Interface edits in a minibinder against Crassostrea thiopurine S-methyltransferase

The target is thiopurine S-methyltransferase from Crassostrea.

Target sequence: MLTRPGMRIFVPLCGKAVEMKWLLDHGHKVVGLEVAPVPCKAFFEENGIPYDVKDMAGIPGEKYESLDHNMIIYSCDFFRFTVDICGEFDGIWDSGGLNAMAVEDREAYIHVIRGLMGKGCINLTEFVNFDKSMTDEKSMTKEELEKAFGEGFTVEDVKKIEAPERFKSIGCDTLQLFAITKI

Starting binder sequence: EPRLLWALLHAMESVVRRFVPSPELPEAVEKLRRALQRLVEALDDPEDVRPPLKEINEIAKEIRERMRENGVSPSPIALFSPRHFLIRIARDLQ

In silico complex, binder last:
């Protein structure tokens, strides 16, 4: 799905996710956001990527940027992040952001995400669905995502698979991927 | 080895140090660290993971509630979401 060459891809609440290195190796420009500074530093050092650190202008935080400018991680508050800081994106890889938000924070989260999506942006959002015995928080349905993103966006249920038996023993029922496209 | 889970623990520790100057949160983070260690020890036996997972979720909920009471943004609070722990475990099991 993120197959076009040279895409600008945003990874919200990225930690030091290995997916960012994969995206870089496939010729993309990657921008992550991670409020915790430790994983930001760890990503660059563990992957052997030379980088600089600078204070952000206008909001509290630090910008970790590779010397070749293809990898950026902003260590800042997600809810203060805006298109004025980083521009719009062609893709979003959301595996740890929306899925990690408390239900009451999801509307505000999606508002920020919508503002970063350029025309034709494909947002890949992942949910790992757990039964209630493991967590009180619920995943979002396609219909809930459609309502929350609203007019100008489409939502596709790309992949939903039965969790392997080993994962079911810890309460994981299904693994699910949505594609959210800005028209 | 559950490398993604340990990375999450380090992120959590850095968030508490940076955003929450509460004297009681270091003790809660230490409880969380110990429960995560018990989970790691239990990962080879699916029947053994449920008690430490339940404990982790309860400790994380307490930490999130205290962070909200202190006016902390939802951004750092999200690191303590039970879904983050469960996602990391699910990926480490793959």
């Amino acid at each position: 799905m993120l197959t076009r060459p040279g895409m600008r891809i945003f990874v919200p609440l990225c930690g030091k996710a290995v997916e960012m290195k994969w995206l870089l190796d496939h010729g993309h420009k990657v921008v992550g956001l991670e409020v915790a500074p430790v994983p930001c530093k760890a990503f660059f050092e563990e992957n052997g990527i030379p980088y600089d650190v600078k204070d952000m202008a206008g909001i509290p935080g630090e910008k970790y940027e590779s010397l070749d400018h293809n990898m950026i991680i902003y260590s800042c508050d997600f809810f203060r992040f805006t298109v004025d800081i980083c521009g719009e994106f062609d893709g979003i890889w959301d595996s740890g952001g929306l899925n990690a938000m408390a239900v009451e924070d999801r509307e505000a989260y999606i508002h920020v995400i919508r503002g970063l999506m350029g025309k034709g942006c494909i947002n890949l959002t992942e949910f790992v669905n757990f039964d209630k015995s493991m967590t009180d928080e619920k995943s979002m349905t396609k219909e809930e995502l459609e309502k929350a993103f609203g007019e100008g966006f489409t939502v596709e249920d790309v992949k939903k698979i039965e969790a392997p038996e080993r994962f079911k023993s810890i309460g994981c029922d299904t693994l699910q991927l949505f594609a959210i496209t800005k028209i | 080895e559950p490398r993604l889970l340990w990375a999450l623990l380090h992120a959590m520790e850095s968030v508490v140090r940076r955003f929450v100057p509460s004297p009681e949160l270091p003790e809660a983070v230490e409880k969380l660290r110990r429960a995560l260690q018990r989970l790691v020890e239990a990962l080879d036996d699916p029947e053994d993971v449920r008690p430490p997972l339940k404990e982790i979720n309860e400790i994380a909920k307490e930490i999130r509630e205290r962070m909200r009471e202190n006016g902390v943004s939802p951004s750092p609070i999200a690191l303590f979401s039970p879904r983050h722990f469960l996602i990391r475990i699910a990926r480490d099991l793959q």

Every structure and every effect on binding reported here comes from computation, not experiment.

The first mutant is R18E+L53R+R64K+R91M. In the starting binder, R18, R64 and R91 form salt bridges with target E62, E137 and E126, and L53 rests against target M134 and I170. With these edits, predicted binding gets much worse. The binder shifts, R53 keeps only target M134, and K64 turns to target E104 and D105. Losing the original charge pairs while putting a charge on a nonpolar patch probably contributes. The starting design remains the current lead.

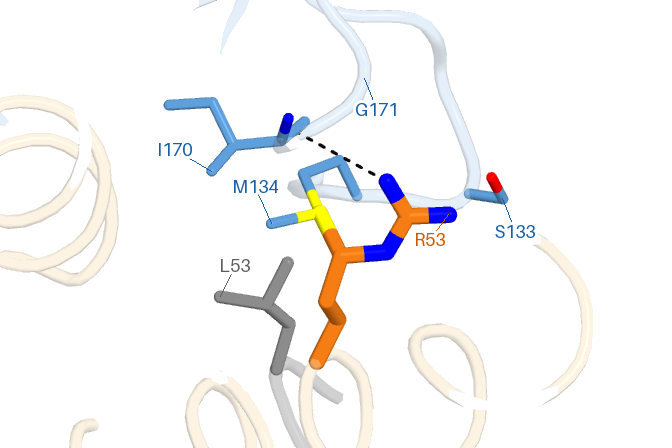
Binder L53R near target M134 and I170, with the old binder overlaid on the new pose (old side chain gray, new orange, target residues blue). Throughout, dashed lines are the polar contacts of just the one model drawn; a bond that most other predictions lack is treated as absent in the text.

R83A+R91G removes the bridge to target E126 and truncates binder R83, which hydrogen-bonds from helix 4 to target N99, V128, E137 and S139. In silico, the pair should lower affinity sharply. No reliable pose emerges, perhaps because such small residues leave these sites unfilled and glycine weakens the helix.

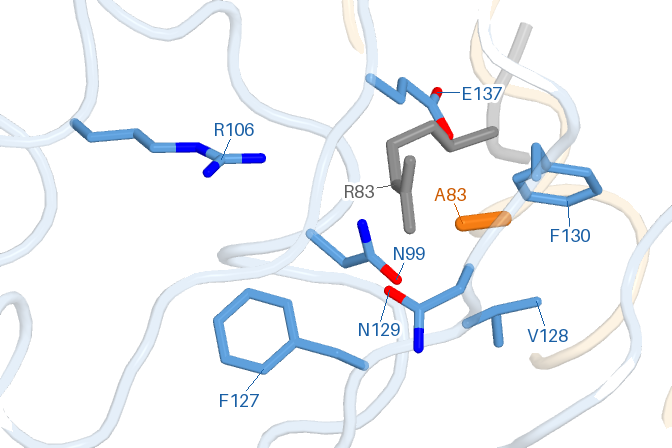
Binder R83A near target N99, V128, F130 and E137.

V15I+R64Q+R68Q+L93I changes binder V15 and L93, which touch target A36 and F167, and two helix 3 arginines paired with target E137, E104 and D105. Modelled association is disfavored relative to the current lead. Binder I15 adds target V35 and I93 moves to target R166 and I170, but neither glutamine holds a contact. The new packing apparently cannot replace the salt bridges.

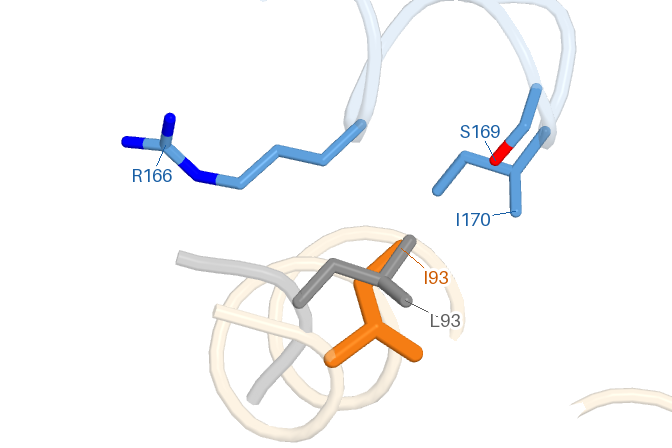
Binder L93I near target R166, S169 and I170, with the old binder overlaid on the new pose.

R18N+N57Q+A78D+R83W alters the bridge to target E62 and the binder's R83 network, along with N57, bonded to the target M134 backbone, and A78, which lies against target M101. Here, predicted binding gets far worse. The binder cannot be placed with confidence; a bulky tryptophan and a charge beside methionine are both possible causes.

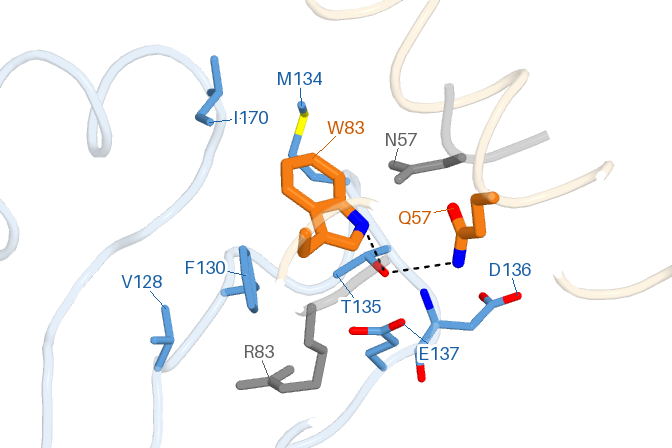
Binder R83W and N57Q near target V128, F130, M134 and E137.

In R18H+R68K+P74N+P76E, the outgoing arginines pair with target E62, E104 and D105, while the loop prolines touch target F79, D105 and V35. By calculation, these edits should greatly reduce affinity. Binder H18 has no stable partner, K68 keeps only target E104, and V15 and F19 lose target A36 and V35. The loop still touches the target, but without its prolines it may be too flexible.

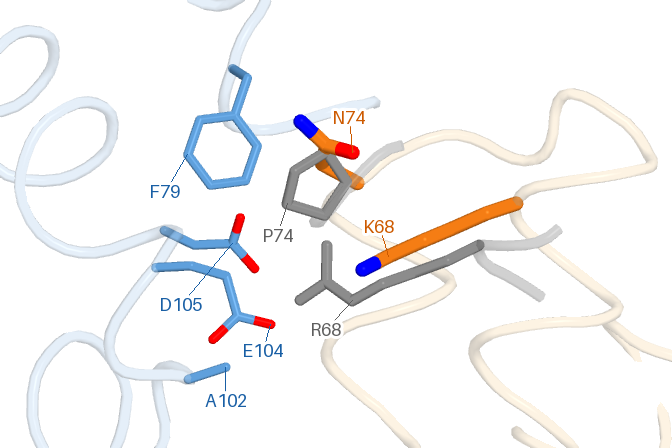
Binder P74N and R68K near target F79, E104 and D105.

R64F+Q94E replaces binder R64, paired with target E137, and the terminal Q94, which lies on target F167. Predicted association is weaker than for the current lead. Binder F64 meets target A102, and E94 only grazes target R166. A small nonpolar contact seems a poor exchange for a salt bridge and packing against an aromatic ring.

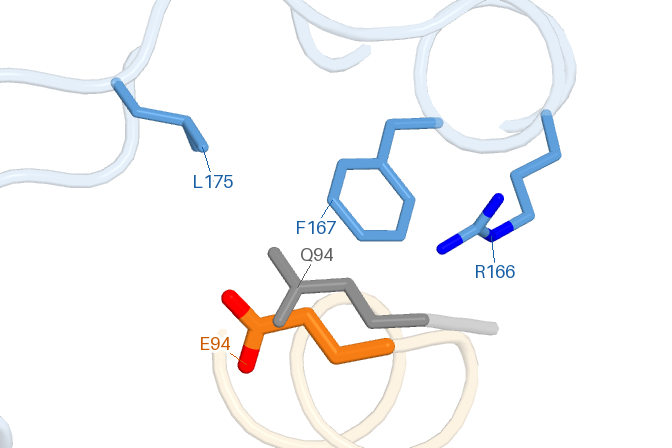
Binder Q94E near target R166, F167 and L175.

R18E+R64E+L86S+R91F removes the binder's partners for target E62, E137 and E126, as well as L86, which covers target F130 and M134. When it comes to this set, computed binding gets much worse. No dependable pose results, plausibly because glutamates would now face acidic target residues and serine offers little nonpolar surface.

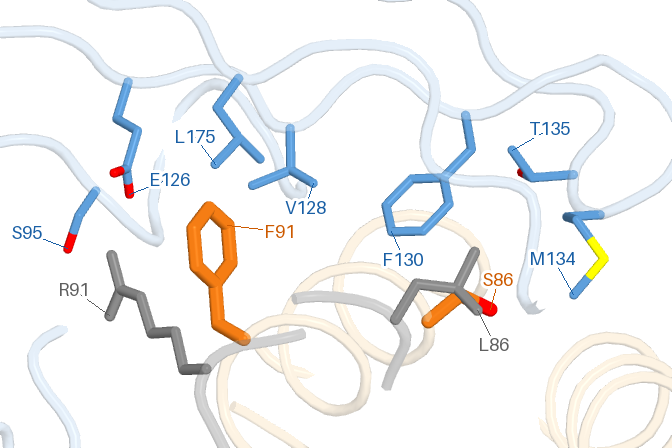
Binder R91F and L86S near target E126, V128, F130 and M134, with the mutant overlaid on the earlier pose.

S14T+P74T edits binder S14, against target P37 and V38, and P74, against target F79 and D105. In silico, it should lower affinity. Binder T74 keeps the proline's partners, but T14 scarcely reaches target P37, and helix 1 loses contacts with target P39, A36 and E62. The branched threonine may fit poorly where this helix meets the target.

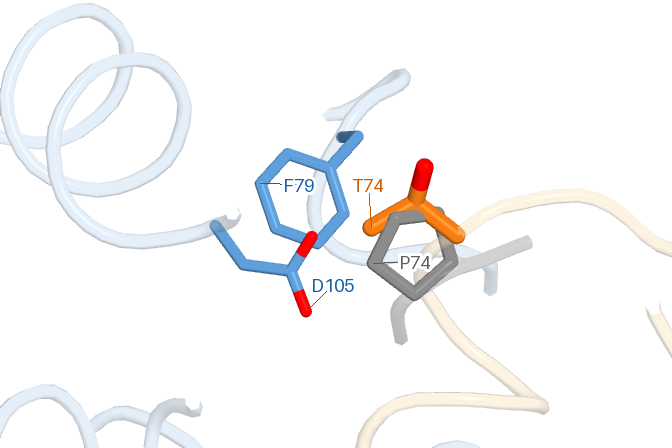
Binder P74T near target F79 and D105.

R3P+L86K changes binder R3, which has no lasting target contact, and L86, on target F130 and M134. Modelled association is favored over the current lead, and both edits are carried forward. Binder P3 makes no steady contact either, while K86 lies against target F130 and I170, and H84 gains packing with target G96. Lysine's long hydrocarbon stem may serve this patch while its charge stays exposed, though neither edit is tested alone.

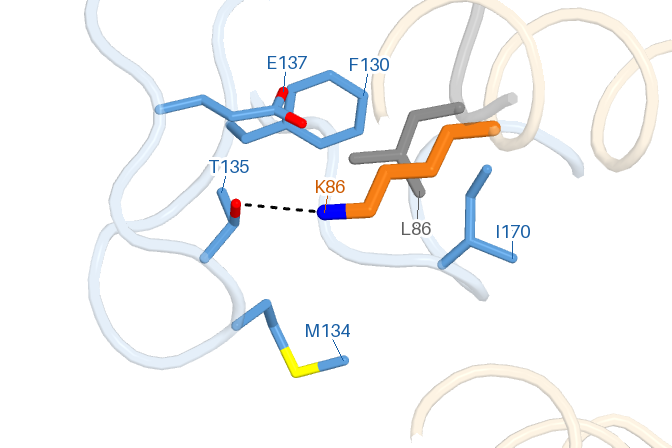
Binder L86K near target F130, M134 and I170.

Next comes A7E+R18N+R68K+R83Q. In the new lead, binder A7 brushes target K16, R18 and R68 pair with target E62 and D105, and R83 bonds to target N99, E137 and K138. Predicted binding stays about where it was, and the edits are not kept. Binder N18 loses contact, but E7 and K68 form salt bridges with target K16 and E104, and Q83 still bonds to target N99. Gains and losses may cancel.

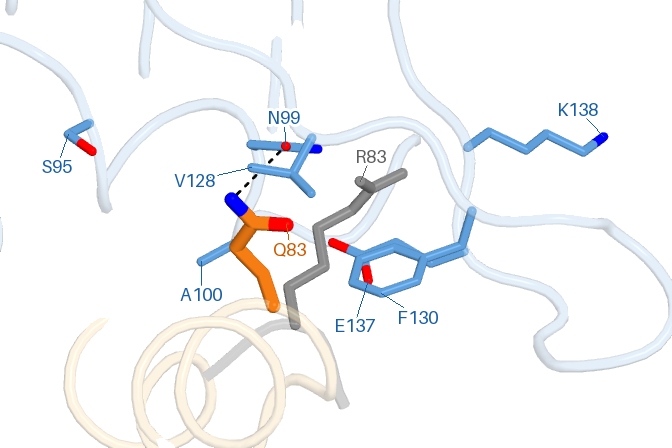
Binder R83Q near target N99, A100, F130 and E137.

A7V+P82H enlarges two binder residues that only skim target K16 and E137. In the model, this should lower affinity greatly. No convincing pose is found, and the sparse original contacts do not explain why.

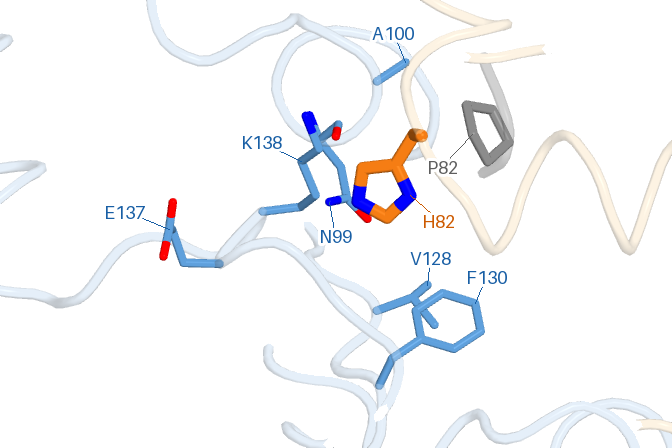
Binder P82H near target N99, F130, E137 and K138.

R18Y+F19L+R83Y+R91Y replaces binder residues that engage target E62, V35, N99 and E19, respectively. Computed association is on par with the current lead, which is retained. Binder Y18 makes no stable contact, L19 keeps target V35, and Y91 finds target F167. Binder Y83 bonds to the target S95 backbone and lies against target G96, N99, A100 and V128, suggesting that a ring with a polar tip can stand in for arginine.

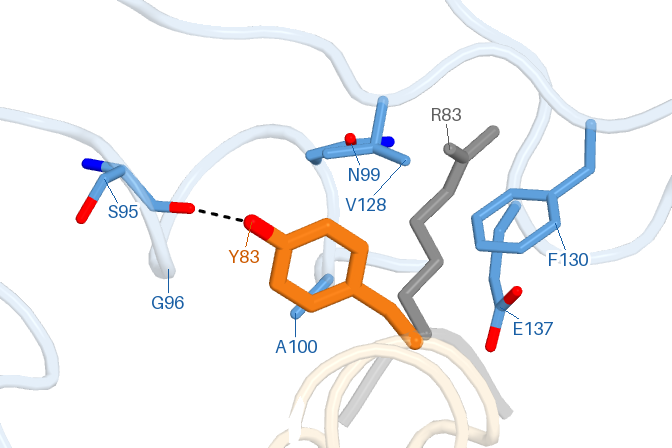
Binder R83Y near target S95, G96, N99, A100 and V128.

A11M+P74I+P76Q+I87V alters binder residues resting on target P39, F79, V35 and V128, respectively. With this combination, predicted binding gets far worse. Binder I74 keeps its partners, but M11 moves to target A36, Q76 disengages, V87 makes only glancing contacts, and S14 and V15 lose their packing. Crowding at helix 1, a looser loop and the shorter valine could all contribute.

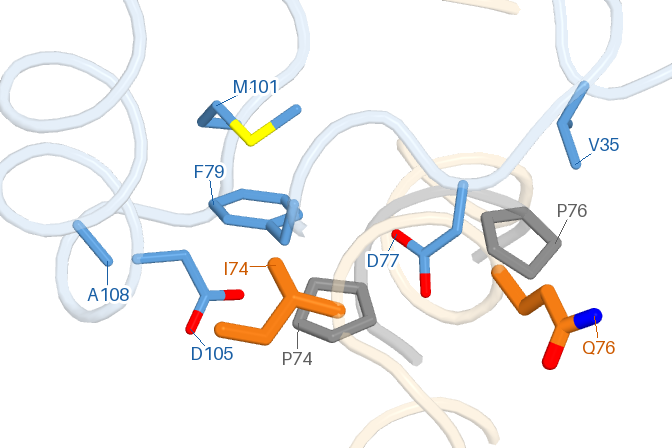
Binder P74I and P76Q near target V35, D77, F79 and D105.

R18T+K86L+I89M+Q94Y affects binder R18, bound to target E62 and S75; K86 and I89, which together cover target F130 and I170; and Q94, near target R166. In silico, it should reduce affinity. Binder Y94 gains target P164, but T18 is unpaired, L86 keeps only target F130, and M89 hardly reaches target I170. Since earlier mutants tolerate losing R18, the helix 4 and terminal edits are the likelier cause.

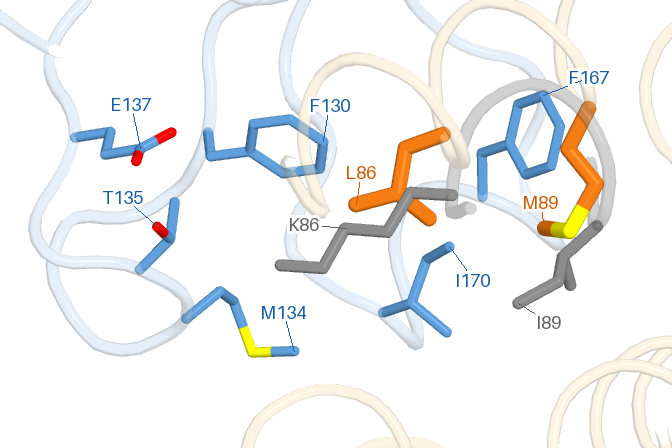
Binder K86L and I89M near target F130, M134, F167 and I170.

In A11N+A60M+L79H+I89L, binder A11 starts on target P39, A60 has no steady partner, L79 grazes target A36, and I89 lies on target I170. Predicted association is favored over the current lead, and all four edits are kept. The pose shifts: binder H79 settles against target L13 and V35, N11 spans target A36 and P39, and R64 pairs with target D105. Binder M60 remains unengaged, and L89, S14 and F19 lose packing. A closer fit around target V35 may outweigh those losses.

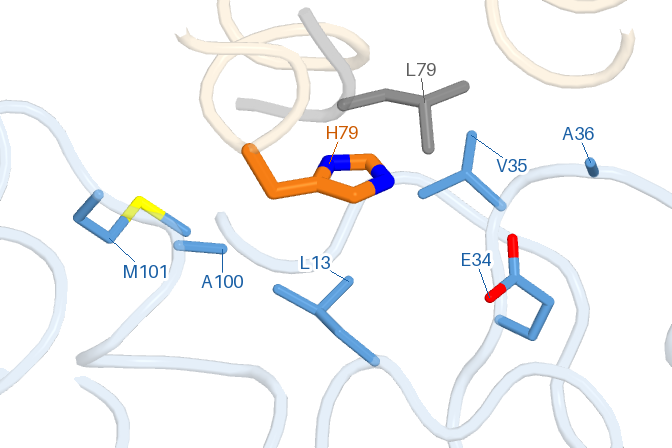
Binder L79H near target L13, V35 and A36.

A78Y+Q94L changes binder A78, now against target F79, and Q94, on target F167. For this pair, modelled binding gets much worse. Binder Y78 reaches target A100 through A102 and bonds to target D105, and L94 touches target R166 and F167. However, the binder moves, breaking the bridge from its R64 to target D105. The tyrosine may gain its contacts by displacing the wider interface.

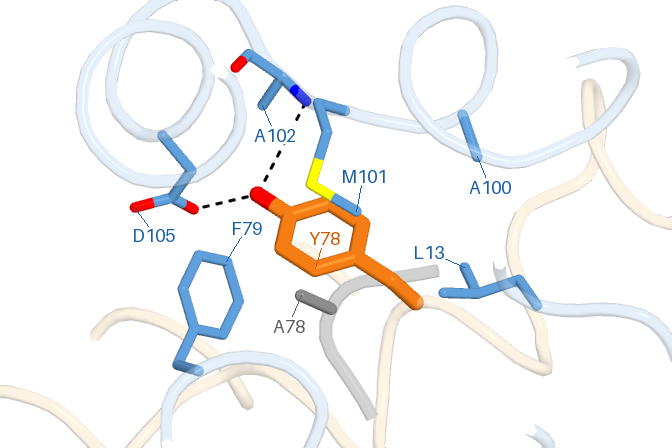
Binder A78Y near target F79, A100, M101, A102 and D105.

The best design overall carries R3P+A11N+A60M+L79H+L86K+I89L. It is predicted to bind far better than the start, with a confidently modelled interface.

Final binder sequence: EPPLLWALLHNMESVVRRFVPSPELPEAVEKLRRALQRLVEALDDPEDVRPPLKEINEIMKEIRERMRENGVSPSPIAHFSPRHFKIRLARDLQ

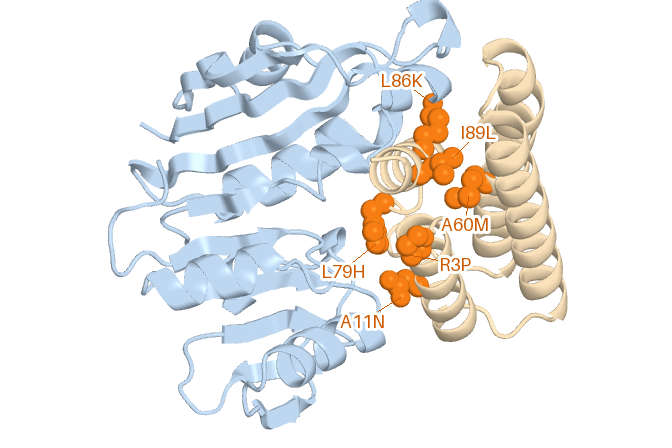
The final complex, with the target pale blue, the binder pale orange and side chains that differ from the start as orange spheres.

The predictions favor a binder that engages this target through helix 1, the loop before helix 4, and helix 4 itself, although the combined edits make each positional preference an inference. Binder position 83 appears to need a side chain that can reach and hydrogen-bond around target N99: arginine is retained, glutamine and tyrosine occur in neutral mutants, and alanine and tryptophan accompany large losses. Binder K86, I87 and A90 supply hydrocarbon surface for target V128, F130, F167 and I170. Medium-sized side chains at binder N11, V15 and H79 cover target L13, V35, A36 and P39. Binder R64 and R18 provide positive charge for acidic target residues, with R18 apparently more dispensable.

The predictions disfavor every mutant that replaces binder R64, P74, P76 or Q94. They also argue against acidic residues at binder positions 18 and 64, aspartate or tyrosine at 78, and shortened side chains at 86 and 87. New local contacts seem to help only when the binder as a whole remains well seated.